The starting design was a 126-residue nanobody (VHH) that could not be placed with any confidence on its target, a bacterial CdiI immunity protein domain-containing protein. Every structure and binding effect described here was a computational prediction, not a measurement.

Target sequence: MTLEPKCEELYSFLSSEFADADFEGKSDEEVVRNTVTPNLIEWHRTIIAEGRAALNSSSFPWRTVGDYANRYFETEEDARIWLTQVLNQLELCVDSISRKNPT

Starting nanobody: QVQLVETGGGLVQPGGSLRLSCTASGFDIGILTMNWVRQAPGKGLEWLSGIAGRRGRIYYADSVKGRFTISRDNAKNTLYLQMNSLQPDDTAVYFCAKLDIVISSSGSATIHVDYWGQGTQVTVSS

Structure prediction before any mutation:
Amino acid sequence: MTLEPKCEELYSFLSSEFADADFEGKSDEEVVRNTVTPNLIEWHRTIIAEGRAALNSSSFPWRTVGDYANRYFETEEDARIWLTQVLNQLELCVDSISRKNPT
Amino acid sequence: QVQLVETGGGLVQPGGSLRLSCTASGFDIGILTMNWVRQAPGKGLEWLSGIAGRRGRIYYADSVKGRFTISRDNAKNTLYLQMNSLQPDDTAVYFCAKLDIVISSSGSATIHVDYWGQGTQVTVSS
Repeated sequence: MTLEPKCEELYSFLSSEFADADFEGKSDEEVVRNTVTPNLIEWHRTIIAEGRAALNSSSFPWRTVGDYANRYFETEEDARIWLTQVLNQLELCVDSISRKNPT
Repeated sequence: QVQLVETGGGLVQPGGSLRLSCTASGFDIGILTMNWVRQAPGKGLEWLSGIAGRRGRIYYADSVKGRFTISRDNAKNTLYLQMNSLQPDDTAVYFCAKLDIVISSSGSATIHVDYWGQGTQVTVSS
């Protein structure tokens, strides 16, 4: 039996930060870079974990990812590439801010 | 199953007003990007307005800016378009839609429609 992955925080992030990027003329890198702040690091780590789990799932919810991000994907593979790159960039930003604000 | 149902169209005199409603089921309009588009007789789709995602930022086409107002009521899962100062050129079938704007390498914009309703007719005539 295959279950849909839980993506509550991932979807919140996509629908809050990516949904208007096309209207604003923002690149994906710009969206990610402008999102990460020191006081939200743990929330971003949760987003990354949910996204990685969704990508490893047998039922990757790629149409739903597109819907929340206001992105059109022709194929599941395009959505996988897109989300992988977004999560990689997010992780780099989280790591960078963590180095500058060690606790 | 996603469903979108438009209501509120009708016949109105030039300078008049109408309020369109779009009730959604199968998803939460408070978190998706929702749009109004129209199709006049013999013409293609024209994007009018959008309300983007959870933050709800609002965008208008220049042709309707200042006359039309998009809004949503998340508790009723309903999208609205208040249309004022209507003119005969506003005659069209109006749709609410979940869609994306796709910009080609030549700079041309096209509309990709994920979901839309049956539409509601607006006729502006003396």

Residues were numbered sequentially along each chain, not by an antibody scheme. Each mutation was made in the nanobody, on the best design so far (the incumbent), and was judged against that design.

## Mutant 1: I31V

I31V, in CDR1, was predicted to be beneficial, and the mutant became the incumbent. With I31 there had been no reliable binding mode, whereas V31 rested against target Y68 in a defined complex. Valine, one carbon smaller, may have fitted more easily beside that ring, although there were no earlier contacts to compare.

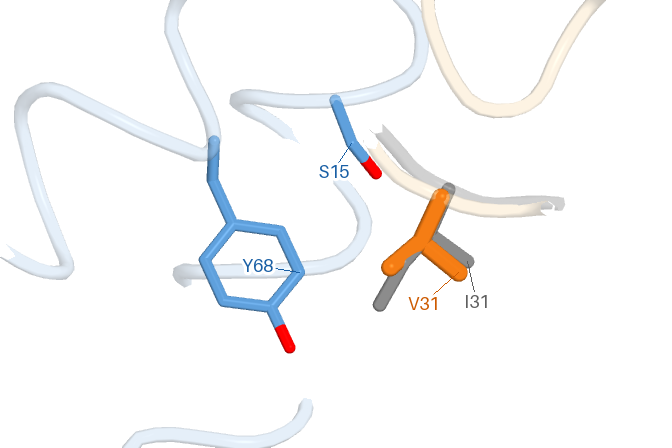
I31V with target S15 and Y68, showing the old side chain in gray, the new one in orange and target residues in blue. Here and below, any dashes link polar atoms that lie close in one sampled model; only those that persist from model to model count as bonds in the text.

## Mutant 2: R54L

The CDR2 mutation R54L was predicted to be neutral and was not kept. R54 had lain against target S12 and S15, hydrogen-bonding to S15 in part through the two backbones. L54 preserved that backbone pairing and touched target S15 and S16. Binder V31 also gained a backbone hydrogen bond to target S15, and binder I101 met target F23, with no net benefit.

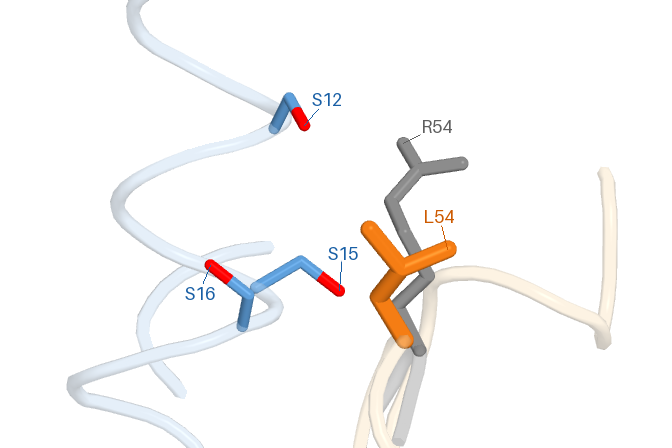
R54L beside target S12, S15 and S16.

## Mutant 3: G53M

G53M, in CDR2, was expected to hurt severely and was discarded. G53 had only grazed target S15 and A19, and with methionine the nanobody no longer had a dependable placement. There may have been no room for a side chain so near the target helix, or the loop may have needed glycine's backbone freedom.

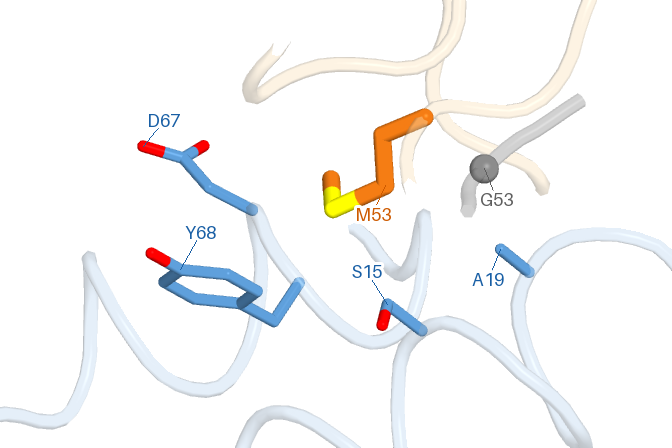
G53M with target S15, A19, D67 and Y68.

## Mutant 4: A52L

One residue earlier, A52L was predicted to be highly damaging, so alanine stayed. A52 had nestled against target D20 and F23, but the leucine mutant gave no well-defined complex. A space suited to a methyl group probably could not take three more carbons.

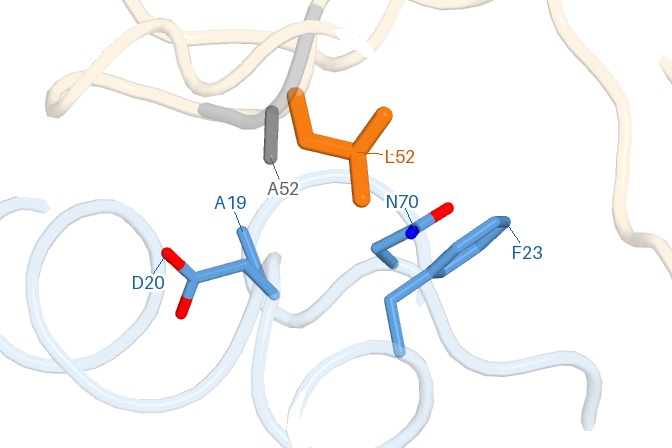
A52L among target A19, D20, F23 and N70.

## Mutant 5: R54Q

R54Q was expected to leave affinity essentially unchanged, and the incumbent stood. Q54 gave up arginine's contact with target S12 but retained the packing and backbone pairing with target S15, to which binder V31 again gained a hydrogen bond. Since charged, aliphatic and polar residues fared alike, position 54 appeared to contribute mainly through its backbone.

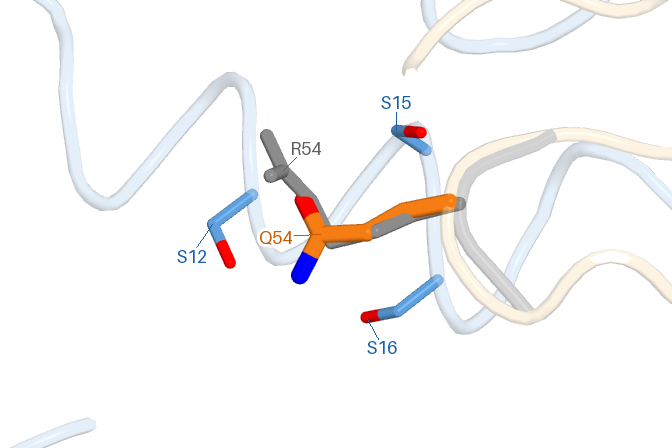
R54Q next to target S12, S15 and S16.

## Mutant 6: A52I

A52I was predicted to be strongly deleterious and was dropped. Where alanine had fitted against target D20 and F23, isoleucine left the binding mode unresolved. Leucine and isoleucine branch at different carbons, so their shared outcome pointed to bulk more than to a particular shape.

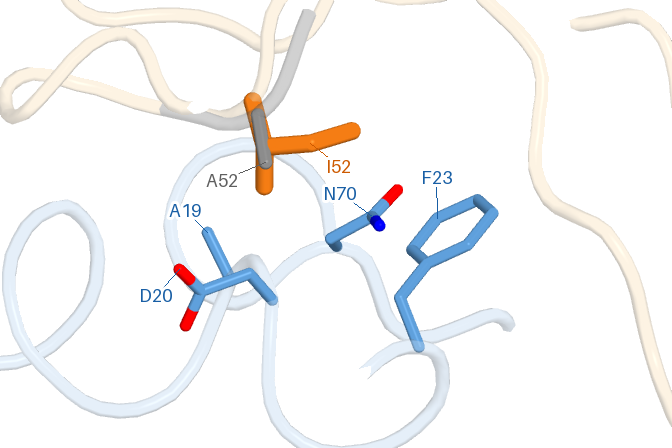
A52I with target A19, D20, F23 and N70.

## Mutant 7: Y59F

The CDR2 mutation Y59F was expected to reduce affinity sharply, and tyrosine was retained. Y59 had leaned on target D20, F23 and E24 and hydrogen-bonded to E24. With F59, no trustworthy placement emerged. Phenylalanine keeps the ring and lacks only the hydroxyl, which suggested that the bond to the glutamate was important in holding this edge of the interface.

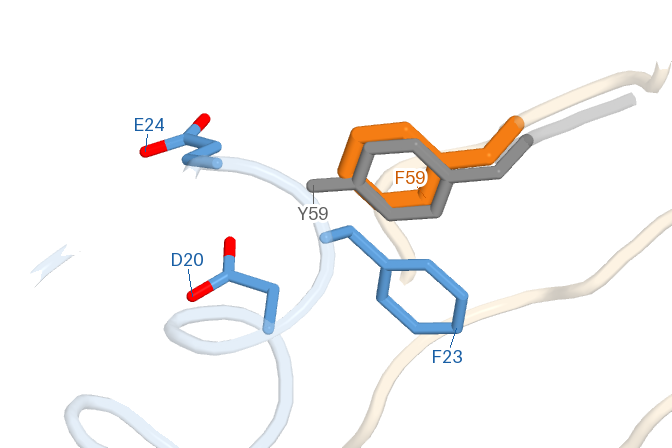
Y59F alongside target D20, F23 and E24.

## Mutant 8: V102R

In CDR3, V102R was expected to enhance affinity, and it joined I31V in the incumbent. V102 had made no lasting contact with the target. R102 lay against target Y72 and formed a salt bridge with target E74, while binder D100 gained packing on target N70. The benefit could have come from these contacts or simply from replacing an unpartnered hydrophobic side chain with a polar one.

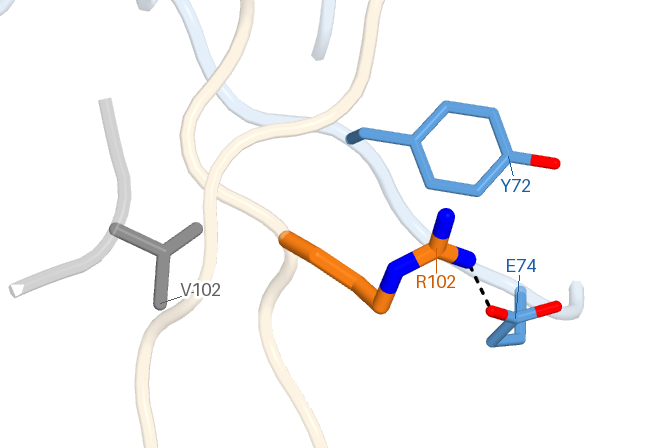
V102R with target Y72 and E74, the old binder superimposed on the new pose.

## Mutant 9: G53R

G53R was predicted to be severely damaging and went no further. Glycine's light contact with target S15 and A19 gave way to a complex too uncertain to interpret. Arginine and methionine differ in charge but are both long, so crowding or a distorted loop remained the likeliest explanation.

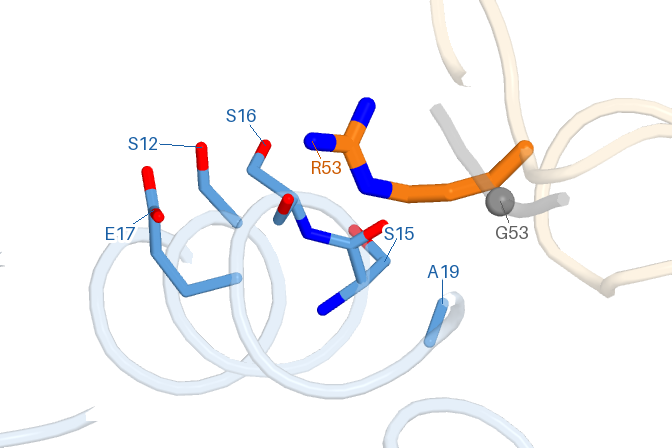
G53R overlaid on the earlier design's pose, with target S12, S15, S16, E17 and A19.

## Mutant 10: D114S

The CDR3 mutation D114S was predicted to be advantageous and was carried forward with I31V and V102R. D114 had held a negative charge near target D67, whereas S114 was uncharged and only brushed target Y72. With so little new contact, relief of repulsion between the two carboxylates was the most plausible source of the gain.

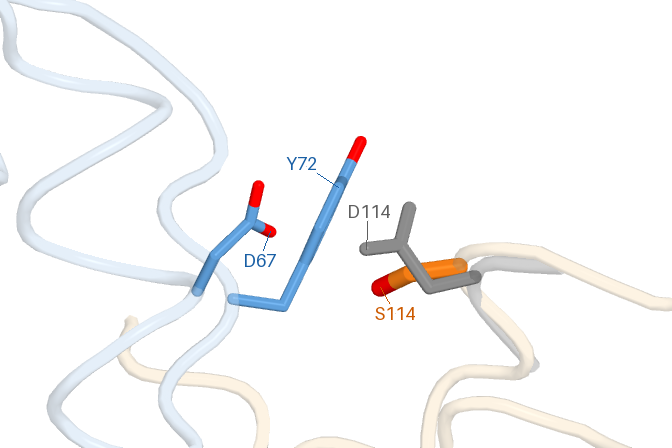
D114S with target D67 and Y72.

## Mutant 11: I58L

I58L was expected neither to help nor to hurt, and the incumbent was unchanged. Neither side chain engaged the target consistently at this CDR2 position, even though binder Y59 next door did. A conservative exchange outside the contact surface presumably left the interface undisturbed.

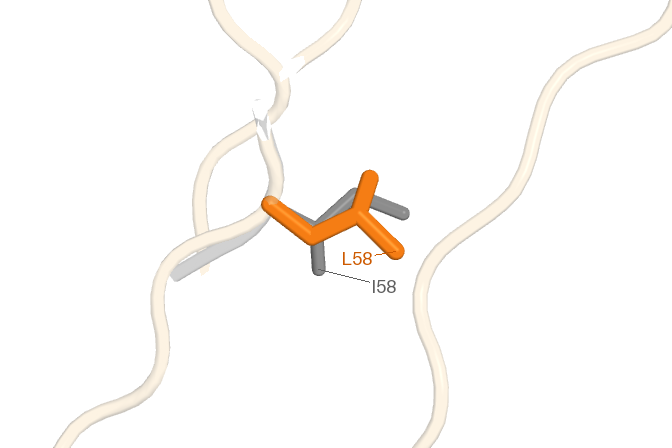
I58L, with no target residue near enough to be drawn.

## Mutant 12: R102S

R102S was predicted to be tolerated, with no advantage, so arginine remained. The salt bridge to target E74 disappeared, and packing on target Y72 dwindled to a faint touch. This argued against the salt bridge as the main reason for the gain from V102R. Polarity, which serine and arginine share and valine lacks, fitted better, although serine was assessed only after D114S had been added.

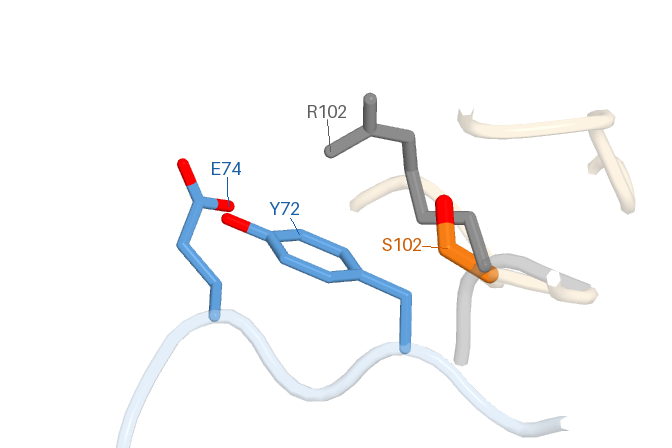
R102S beside target Y72 and E74.

## Mutant 13: K98L

A large loss of affinity was expected from the CDR3 mutation K98L, which was rejected. K98 had rested on target D67 and hydrogen-bonded to its backbone and to target N70. Leucine, with no side-chain donor, made no sustained contact.

The changes spread through the interface. Binder T33 lost its hydrogen bond to the backbone of target A19, and binder I101 came against target F23. Binder D100 left target D67 and N70, bonded to the backbone of target Y72 and approached another acid, target D22. The lysine therefore seemed to help set the seating of both CDR1 and CDR3.

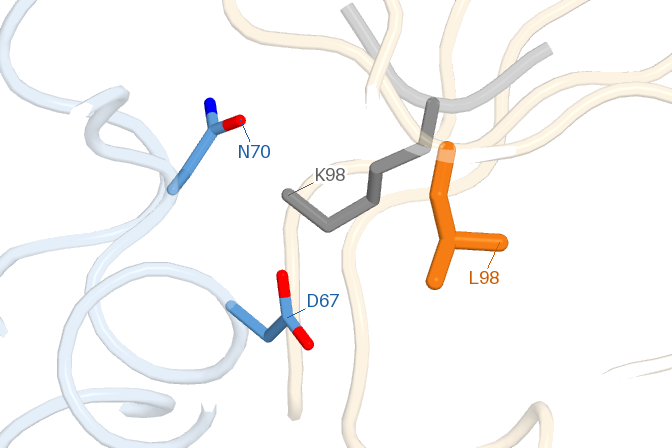
K98L with target D67 and N70.

## Mutant 14: A52V

A52V was predicted to be deleterious, though less so than the larger substitutions there, and was not adopted. V52 kept alanine's contacts with target D20 and F23 and added target A19. However, binder T33 lost both its hydrogen bond to the target A19 backbone and its packing on target F23, and binder Y59 lost its bond to target E24. Even two extra carbons apparently wedged the neighbouring residues away from their partners.

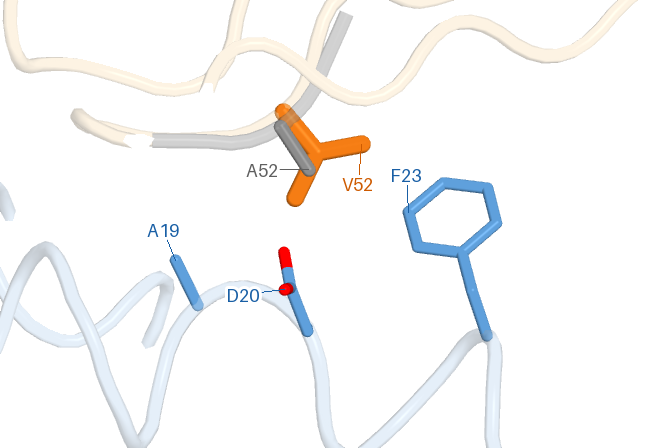
A52V among target A19, D20 and F23.

## Mutant 15: D100K

D100K, in CDR3, was expected to hurt badly, and aspartate was kept. D100 had contacted target N70, R71 and Y72 while sitting near the like charge of target D67. K100 maintained that packing, extended it to D67 and formed a salt bridge there. These seemingly favourable contacts did not explain the result. A positive charge beside target R71 may have been costly, but that was conjecture.

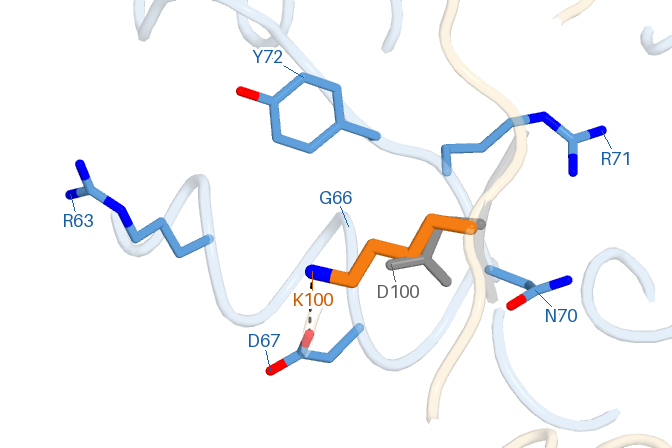
D100K with target R63, G66, D67, N70, R71 and Y72.

## Mutant 16: R55Y

The predicted effect of R55Y, in CDR2, was neutral, leaving the incumbent in place. Both residues lay against target S16, and tyrosine replaced arginine's salt bridge to target E17 with a hydrogen bond. A long side chain able to donate to the glutamate seemed to serve equally well with or without a charge.

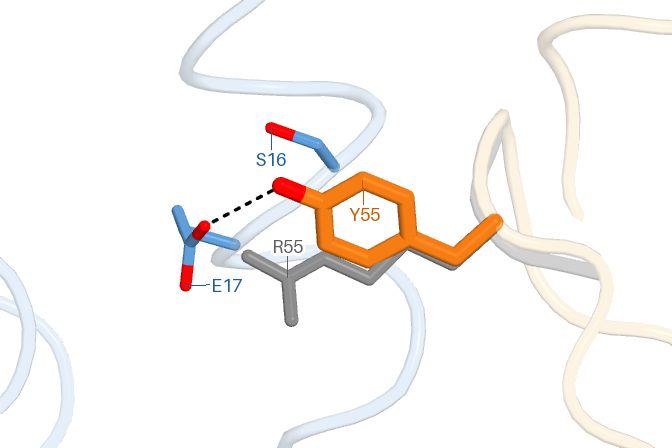
R55Y next to target S16 and E17.

## Mutant 17: K98Y

K98Y was predicted to be very damaging and was set aside. Y98 still touched target D67 but reproduced neither of lysine's hydrogen bonds, to the D67 backbone or to target N70. Binder T33 again lost its bond to target A19, and binder I101 lost its contact with target D22 and its backbone pairing with N70. Packing alone apparently could not replace a well-placed ammonium group.

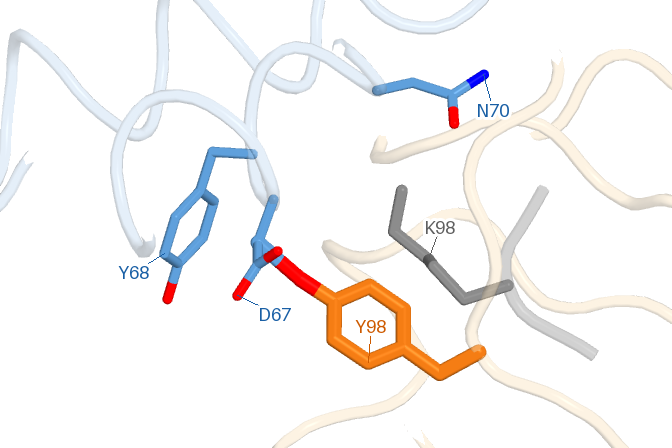
K98Y with target D67, Y68 and N70.

## Mutant 18: D100S

D100S was expected to reduce affinity and was not retained. Serine removed the like-charge pairing with target D67 and still met target R71 and Y72, but it lost contact with target N70. Binder K98 also lost its hydrogen bond to the D67 backbone. The aspartate may have helped organize CDR3 around that lysine, a role that neither a serine nor a second lysine could readily fill.

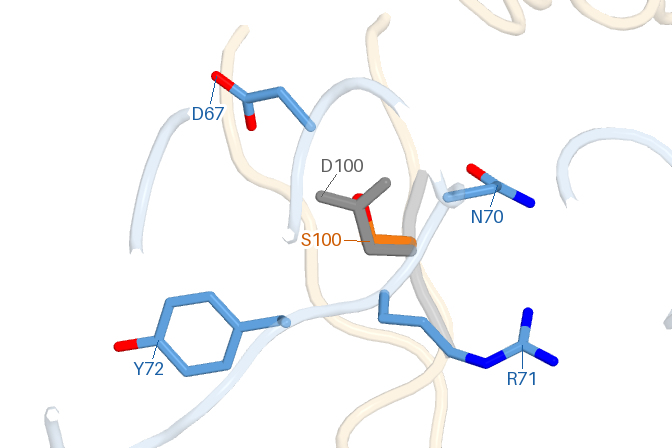
D100S beside target D67, N70, R71 and Y72.

## The final design and the target's preferences

The best design carried I31V/V102R/D114S. Together, these mutations were predicted to be strongly beneficial relative to the start, although the modelled interface was only moderately confident.

Final nanobody: QVQLVETGGGLVQPGGSLRLSCTASGFDIGVLTMNWVRQAPGKGLEWLSGIAGRRGRIYYADSVKGRFTISRDNAKNTLYLQMNSLQPDDTAVYFCAKLDIRISSSGSATIHVSYWGQGTQVTVSS

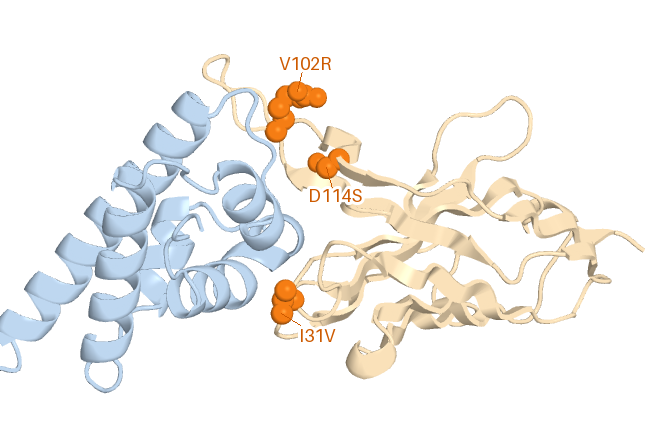
The whole final complex, with the target in pale blue, the binder in pale orange and the side chains that differ from the start as orange spheres.

Against the helical stretch from target S12 to E24, the predictions favored a close approach by CDR2, with alanine at binder position 52, glycine at 53 and a tyrosine at 59 whose hydroxyl could reach target E24. Position 54 accepted varied side chains, all of which kept the backbone paired with target S15, and position 55 accepted either arginine or tyrosine as a donor to target E17. Binder T33 and framework W47 also covered target F23, and binder R57 formed a salt bridge with target E24, but these three were never mutated.

Along target D67 to E74, the predictions favored a compact valine at binder position 31 against target Y68, a lysine at 98 bonding to target D67 and N70, and an aspartate at 100. A polar residue was preferred to valine at 102, and an uncharged serine to aspartate at 114. Among the untested positions, binder I101 paired its backbone with target N70 and Y72, and binder I103 did so with Y72. Binder L32 added packing on target D67 and Y68, as did binder H112 on target Y72.

The changes to avoid, by these predictions, were added bulk at binder positions 52 and 53, removal of the Y59 hydroxyl, and replacement of K98 or D100. Charge matching alone was a poor guide on this largely acidic surface: removing an acid near target D67 was expected to help at binder position 114 but to hurt at 100. The predictions favored a snug fit with its hydrogen bonds intact over extra side-chain volume or additional salt bridges.